Q: What chemical problem does this site on the UspA domain protein from Acidaminococcus fermentans pose?

A: It offers a strand whose backbone can take hydrogen bonds, beside a largely hydrophobic surface bordered by lysines. A binder has to satisfy the polar backbone while covering the greasy side chains.

Q: The target sequence is: MFQKILVPVDGSETGWKALKTAAVLGEKFQGELQVFTVTEPYDSLSLFQITLDENIMDRSNRELKKASLAILDAAKEKLTEYDFKGGVSYEEKAGNPAELILEKSREDGCDSVVMGSRGLSGITEFLLGSVSSKVSQYAEVPVFVVK

The starting design, a 72-residue minibinder, is: SSEEDADDFDFSIVINPGGKRARIRIKKDEFEDIEDIEDVIDDFVEDFADILPDVITPEELRVVLKVMVEQQ

This is the structural model for those sequences.
């Protein structure tokens, strides 16, 4: 257990707590971390029910990718501060977060997922966020949810 | 019930042994006294030892629970 830990991060405080927890577990079990961030691209159909200008959509998607890469850079800085000595991989993708987290957990042979209970948008309620709820419900490996 | 749940130090472990799903949820009011934390963890591991045989060992579960409590 904890030989290959999937750690979804989204820039939220609970996501960073999950990264810290995963780092401690990875050290204790001599495992590696797979740091993963997912951003949802703009979809013209979901925003305005009409097609946006392609240049506006392209610029917006480039800004989302810059934010994703900044999240991964922040994760690198945090793991350096924690003095984590195990192997680490970093990946970003655009798409549906729960679906891509579940897919990566299967395809990369992770034995566990450590994730935050809420993302950036889930600060208003005391419930699990939709991503952590779906990952917990459908994952084929243990999911450890941090608050 | 929702406001009181927000003040708890909750964490969840969801385990899918053999395609069946087990959810372990621990609330912070079960840890009112920090000196009792290891006893609560030990009791919890004993209670769930029979339903976790193929996914996580009782000793691994003990380590995870200690780490998750300490990172709160």

How do they fit together?

A: All structures and outcomes here come from a prediction model, and real binding may differ. The binder's first strand pairs with the target's strand around Val143 and Val145. The binder's second helix lies across target Thr21, Val24, Leu25, Lys28 and Phe29, and both elements touch target Phe144. Each candidate is compared with the baseline, the best design so far.

Q: Are I56K and E60K changes I'd regret ordering, binding-wise?

A: Probably; predicted binding gets far worse. In the baseline, binder Ile56 rests against target Met1, and binder Glu60 against target Phe29. With the lysines, the model cannot place the binder reliably, so their contacts are unknown. Positive charge may suit this hydrophobic patch poorly, but either change could be responsible.

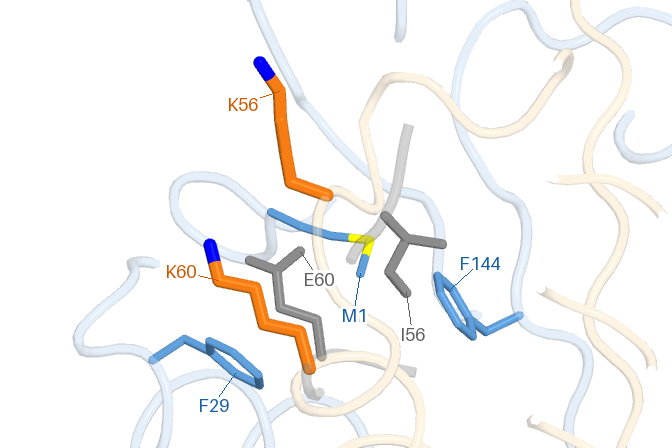
E60K and I56K near target Met1, Phe29 and Phe144, with old side chains in gray, new ones in orange and target residues in blue. These views use one predicted model apiece and draw its polar contacts as dashes; the description keeps to bonds found in a majority of the models.

Q: Is binding gained or reduced with I13W and Q71K?

A: Sharply reduced, in the prediction. Binder Ile13, on the pairing strand, meets target Phe144, while binder Gln71, near the end of the second helix, meets target Thr21. No dependable complex emerges after the changes. Tryptophan may be too bulky beside Phe144, although the new lysine could also contribute.

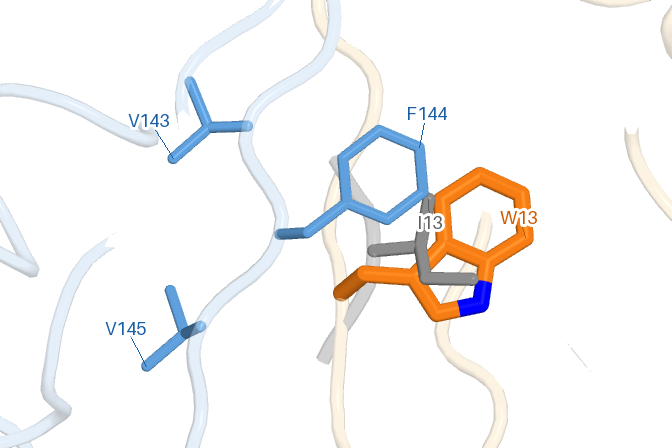
I13W beside target Val143, Phe144 and Val145.

Q: If we make A6D, do we lose affinity?

A: No, predicted affinity is kept. Position 6 lies in the binder's opening loop, and neither alanine nor aspartate makes a lasting contact with the target. The added charge presumably faces water. With no gain, the baseline stays.

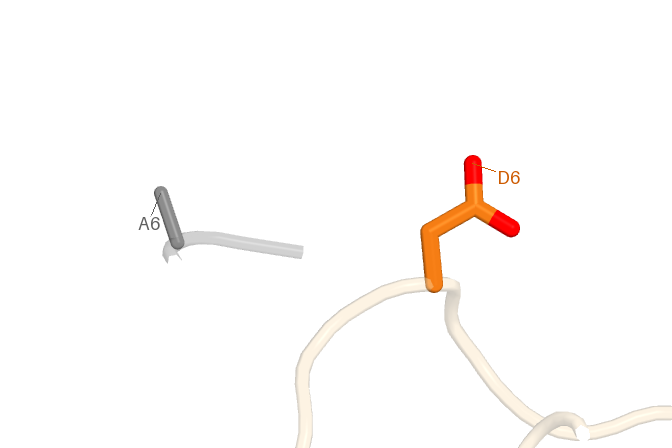
A6D, with the old binder laid onto the new pose and no target residue close enough to be drawn.

Q: Do I13M and V14I help or hurt?

A: They are predicted to hurt. Binder Ile13 touches target Phe144, and binder Val14 touches target Ser136 while hydrogen bonding, backbone to backbone, with target Val143. The candidate's placement is uncertain. Both replacements remain hydrophobic, so shape may be the trouble: longer side chains could disturb the close approach that strand pairing needs.

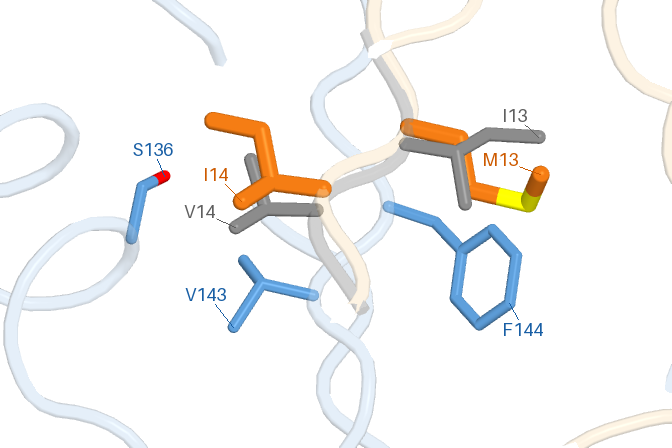
V14I and I13M with target Ser136, Val143 and Phe144.

Q: Would I regret ordering E3D, R21Q and V67L?

A: Probably; modelled binding gets worse. Binder Glu3 has no lasting partner, but binder Arg21 reaches from a loop to hydrogen bond with the backbone of target Gln137. Binder Val67 nestles among target Val24, Leu25 and Lys28. Glutamine shortens the reach and leucine adds bulk, but without a trustworthy complex neither can be singled out.

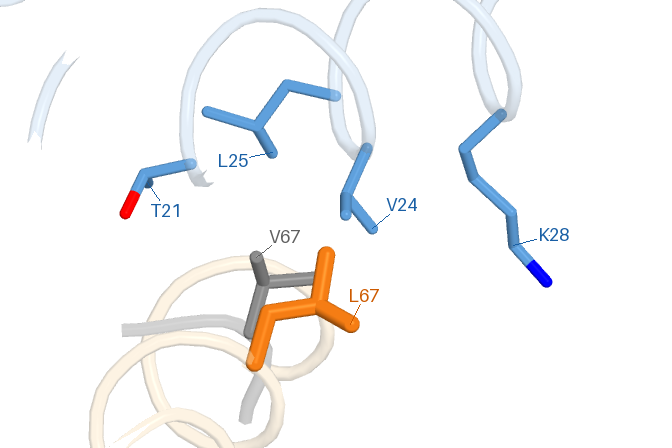
V67L among target Thr21, Val24, Leu25 and Lys28.

Q: Is binding gained or reduced with E3A and A6D?

A: Neither; it's predicted to be about the same. Both positions in the binder's opening loop stay free of persistent target contacts, before and after. Moving a negative charge along this stretch seems to matter little, and the starting design remains the baseline.

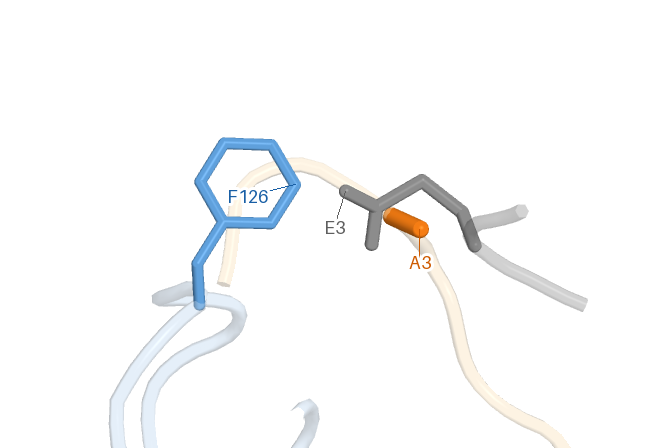
E3A with target Phe126.

Q: If we make I13F, I56F and Q72K, do we lose affinity?

A: Yes, predicted affinity falls steeply. The baseline has binder Ile13 against target Phe144, binder Ile56 against target Met1, and binder Gln72 just grazing target Lys147. The model finds no convincing arrangement for the candidate. The rings might crowd the interface, and the new lysine might repel Lys147, but these effects cannot be separated.

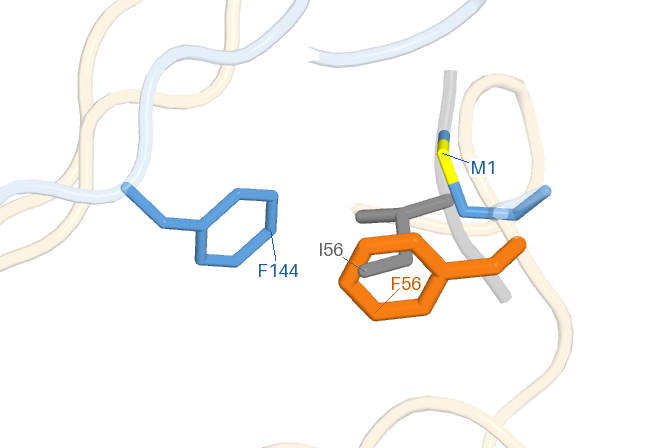
I56F near target Met1 and Phe144.

Q: Do A6F, M68Y and Q71S help or hurt?

A: They hurt, according to the model. Binder Ala6 has no regular partner, whereas binder Met68 lies against target Phe144 and binder Gln71 against target Thr21. Where the replacements would sit is unresolved. Tyrosine is less able than methionine to mould around a ring, and serine may fall short of Thr21; either could contribute.

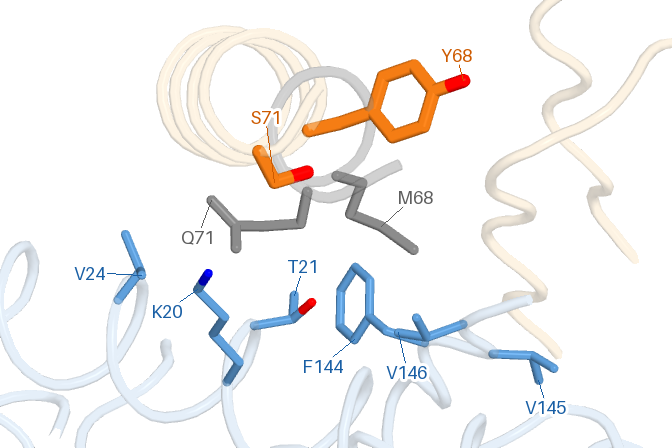
M68Y and Q71S with target Thr21, Val24, Phe144 and Val146.

Q: Are F11L and E60P something I'd regret ordering?

A: Probably; binding is expected to be much weaker. Binder Phe11, on the first strand, only brushes target Val145, and binder Glu60 meets target Phe29. This candidate has no reliable docking position. Proline lacks the backbone NH used in helical hydrogen bonds and may distort the second helix, while losing the phenylalanine could unsettle the binder's fold.

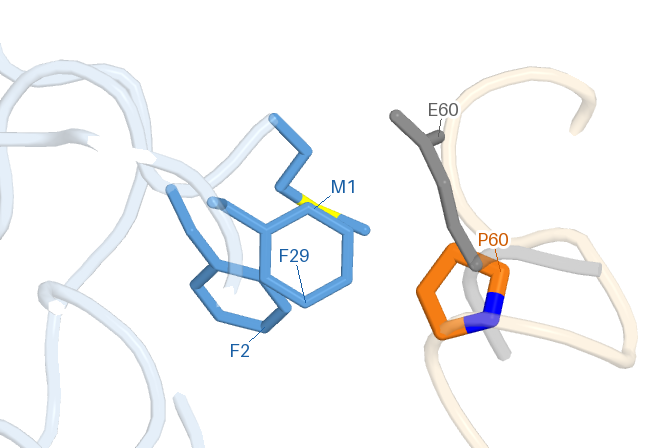
E60P near target Met1, Phe2 and Phe29.

Q: Is binding gained or reduced with R23P?

A: Neither; computed binding is essentially unchanged. Position 23, on the binder's second strand, holds no steady contact with the target as arginine or proline. Elsewhere, binder Glu60 picks up target Met1 and binder Gln71 picks up target Val24. These additions bring no clear benefit, and the change is not kept.

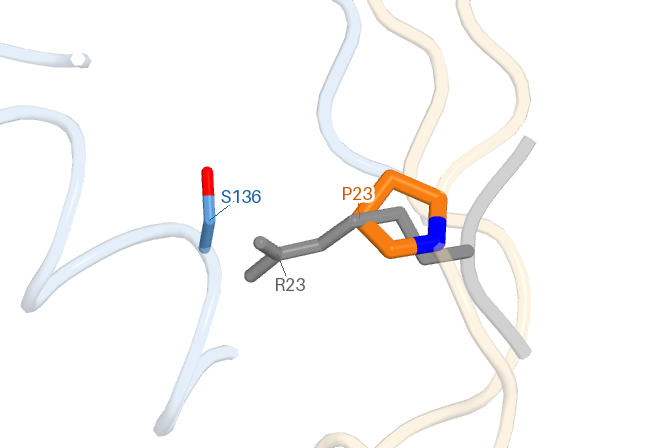
R23P with target Ser136.

Q: If we make I13V, R21K and V64F, do we lose affinity?

A: Yes, modelled affinity falls. In the baseline, binder Ile13 touches target Phe144, binder Arg21 bonds to the backbone of target Gln137, and binder Val64 sits against target Phe2 and Phe144. The candidate's pose is too uncertain to read. A phenylalanine wedged among those rings is a plausible problem, though lysine may also fail to reproduce arginine's hydrogen bond.

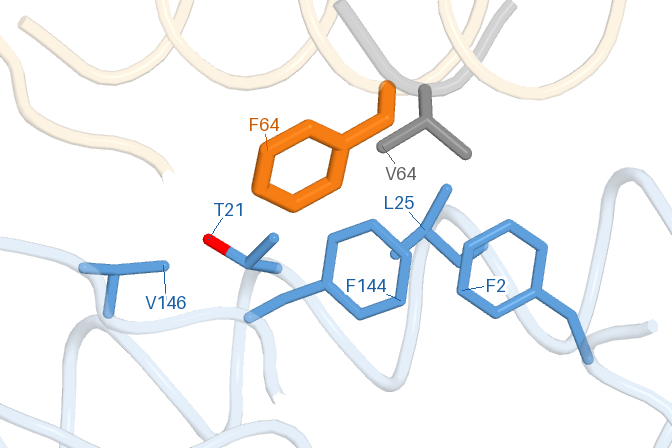
V64F among target Phe2, Leu25, Phe144 and Val146.

Q: Do D10E, V67T and Q71H help or hurt?

A: The prediction is that they hurt. Binder Asp10 forms a salt bridge with target Lys147, binder Val67 meets target Val24, Leu25 and Lys28, and binder Gln71 meets target Thr21. The model loses confidence in the complex. Threonine resembles valine in shape but brings a hydroxyl to a greasy spot, which may be costly; the other changes remain suspects too.

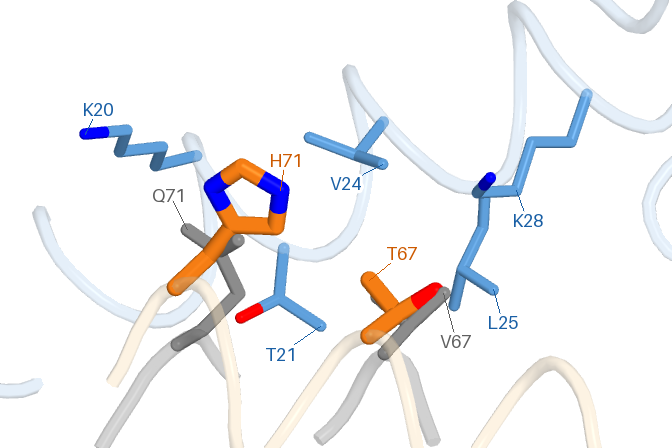
V67T and Q71H beside target Thr21, Val24, Leu25 and Lys28.

Q: Would I regret ordering E60D and Q72T?

A: No, they improve predicted binding. Binder Asp60 keeps the contact with target Phe29, using a shorter side chain with the same charge. At the binder's tip, a light touch on target Lys147 gives way to one on target Val146. Farther off, binder Asp7 gains a backbone hydrogen bond to Lys147, and binder Phe9 settles against that lysine. The binder may be seated better overall, though neither change can take the credit alone. Both enter the baseline.

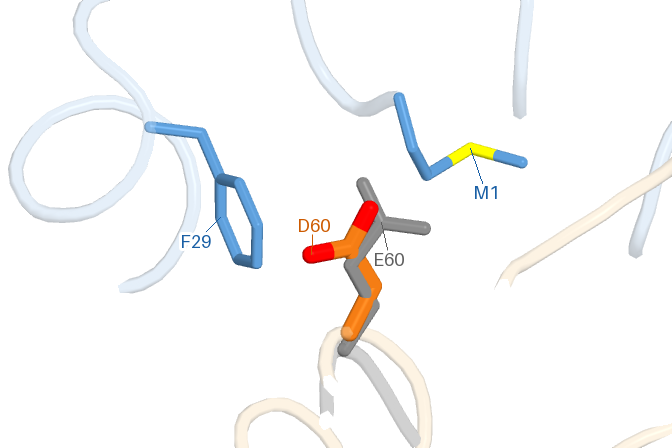
E60D beside target Met1 and Phe29.

Q: Is binding gained or reduced with D7E and V63P?

A: Greatly reduced, the model predicts. In the new baseline, binder Asp7 touches target Leu128 and makes that backbone hydrogen bond to Lys147, while binder Val63 lies against target Phe29. No credible pose remains. Proline within the second helix seems the likelier cause, though the longer acid is not tested alone.

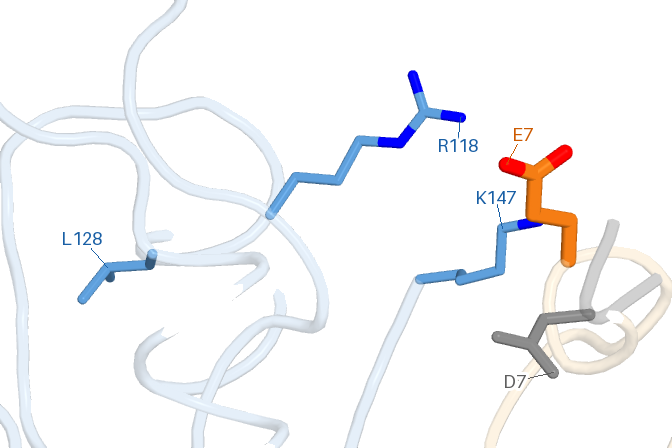
D7E near target Arg118, Leu128 and Lys147.

Q: If we make E3A, I13V and V64A, do we lose affinity?

A: No, we're predicted to gain it, and all three join the baseline. Binder position 3 still has no lasting partner, and binder Val13 keeps the contact with target Phe144. Binder Val64 touches target Phe2, Leu25, Phe29 and Phe144 in the outgoing baseline; alanine retains only Phe2 and Phe144. Meanwhile, binder Met68 gains target Thr21.

Smaller side chains may let the strand and helix settle around Phe144. I13V also appears in the weaker candidate containing V64F and R21K, so its company evidently matters, and no single change is shown to cause the gain.

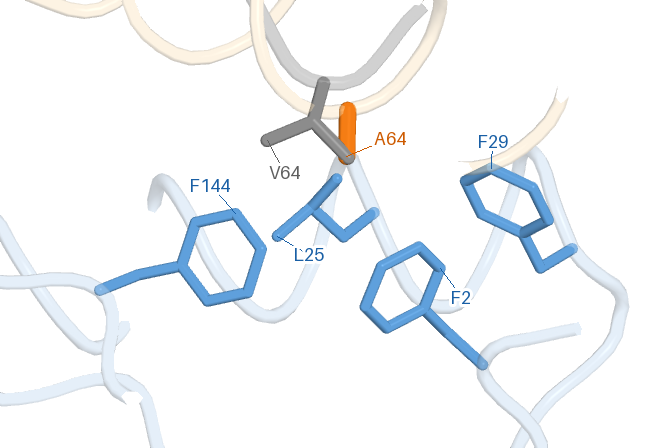
V64A among target Phe2, Leu25, Phe29 and Phe144.

Q: Does S12V help or hurt?

A: It helps predicted binding and is carried forward. Binder position 12 makes the same backbone hydrogen bond with target Val145 either way. Nearby, binder Asp8 gains a salt bridge with target Lys147 and binder Phe9 reaches target Ser117, while binder Asp7 loses its bond to Lys147. Valine's branched side chain favors strand geometry, so it plausibly steadies the pairing. Here the gain does belong to one change.

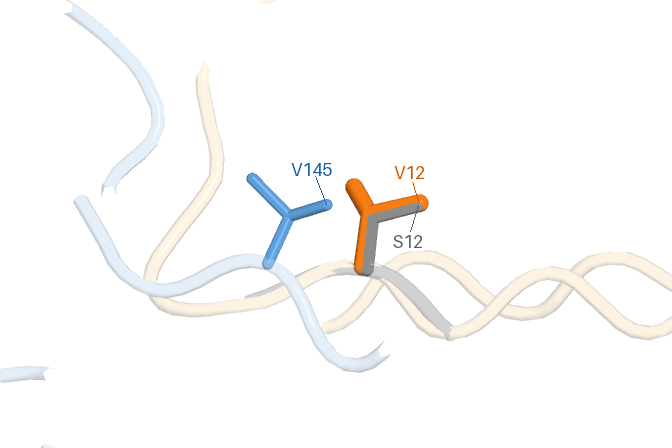
S12V beside target Val145.

Q: Are I24F and V69L changes I'd regret ordering?

A: Probably; expected binding gets worse. Neither binder position, 24 on the second strand or 69 on the second helix, holds a contact with the target before or after. Yet binder Asn16 loses a hydrogen bond to the backbone of target Ser136. The larger side chains may alter the binder's own packing and shift that loop.

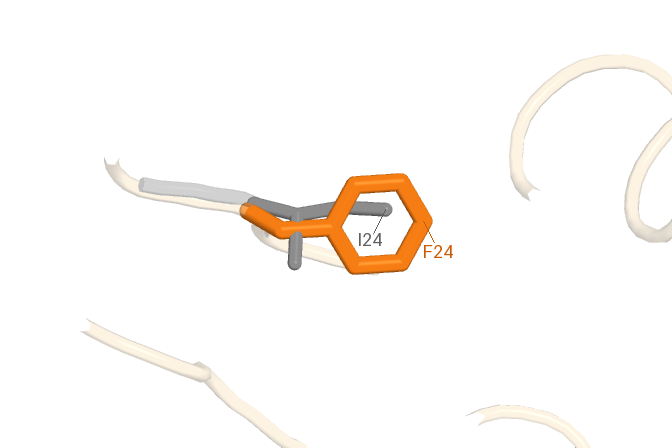
I24F, with no target residue close enough to be drawn.

Q: Is binding gained or reduced with I56V and L65M?

A: Reduced, in the model. Binder Val56 keeps the isoleucine's contact with target Pro142 and adds target Met1. Binder Met65 skims target Phe144, where leucine has no steady contact. Binder Leu61 also reaches Phe144, and binder Asp7 regains its bond to target Lys147. These added contacts do not explain the decline, and the baseline stands.

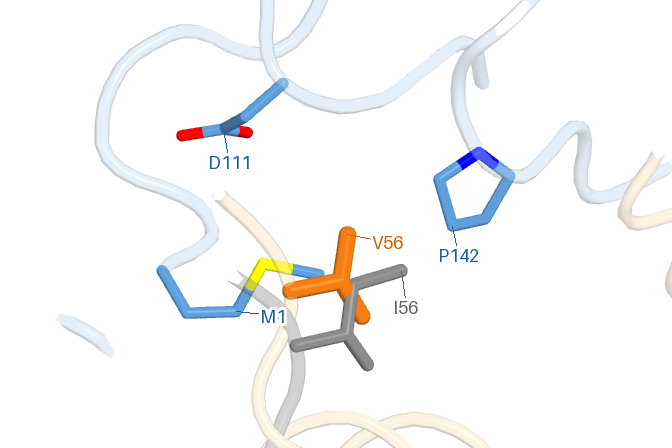
I56V near target Met1, Asp111 and Pro142.

Q: If we make I34Q, do we lose affinity?

A: No, computed affinity is roughly kept. Position 34 is in the binder's first helix, and neither isoleucine nor glutamine engages the target. The polar replacement appears tolerated but offers no advantage, so it is not adopted.

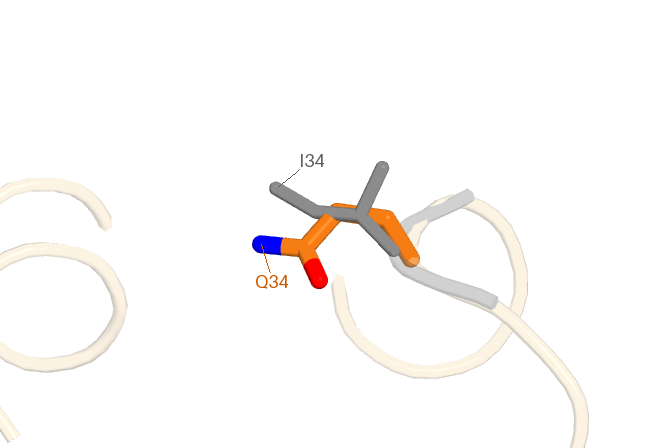
I34Q, with no target residue near enough to be shown.

Q: Which design comes out best overall?

A: The one carrying E3A, S12V, I13V, E60D, V64A and Q72T. It is predicted to bind far better than the start, with a confidently modelled interface.

Its sequence is: SSAEDADDFDFVVVINPGGKRARIRIKKDEFEDIEDIEDVIDDFVEDFADILPDVITPEDLRVALKVMVEQT

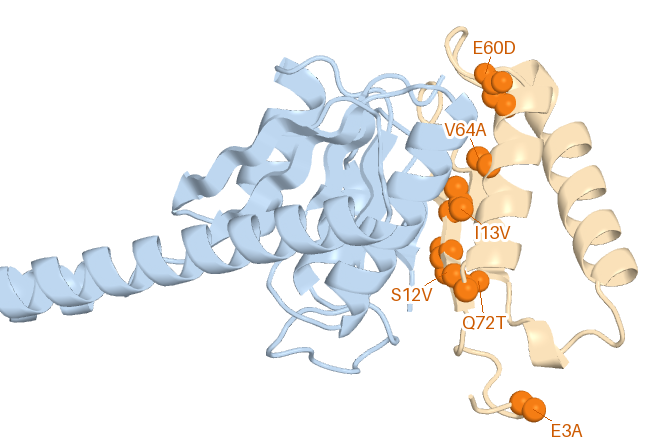
The whole final complex, with the target in pale blue, the binder in pale orange and side chains that differ from the start as orange spheres.

Q: What does this target want from a binder?

A: The predictions favor a paired strand, with binder positions 10, 12 and 14 bonding to the backbones of target Lys147, Val145 and Val143. Compact, branched valines suit positions 12 to 14. At one end, binder Asp8 supplies an acid for target Lys147, and binder Phe9 covers target Leu127 and Leu128. At the other, binder Asn16 offers hydrogen bonds to the target backbone at Ser136, Gln137 and Ala139, while binder Ile15 and Ile56 cover target Pro142.

Along the binder's second helix, they favor a short acid at 60 and valine at 63 by target Phe29, alanine at 64 against target Phe2 and Phe144, and valine at 67 against target Val24 and Leu25. Flexible Met68 and polar Gln71 complete the surface over target Thr21.

They disfavor candidates with large side chains at binder positions 13 or 64, prolines in the second helix, lysines at 56 and 60, or extra bulk at 24 and 69. These warnings come from combined changes, so individual blame is uncertain. Overall, the predictions favor a snug strand and helix around target Phe144 over simply adding bulk or contacts.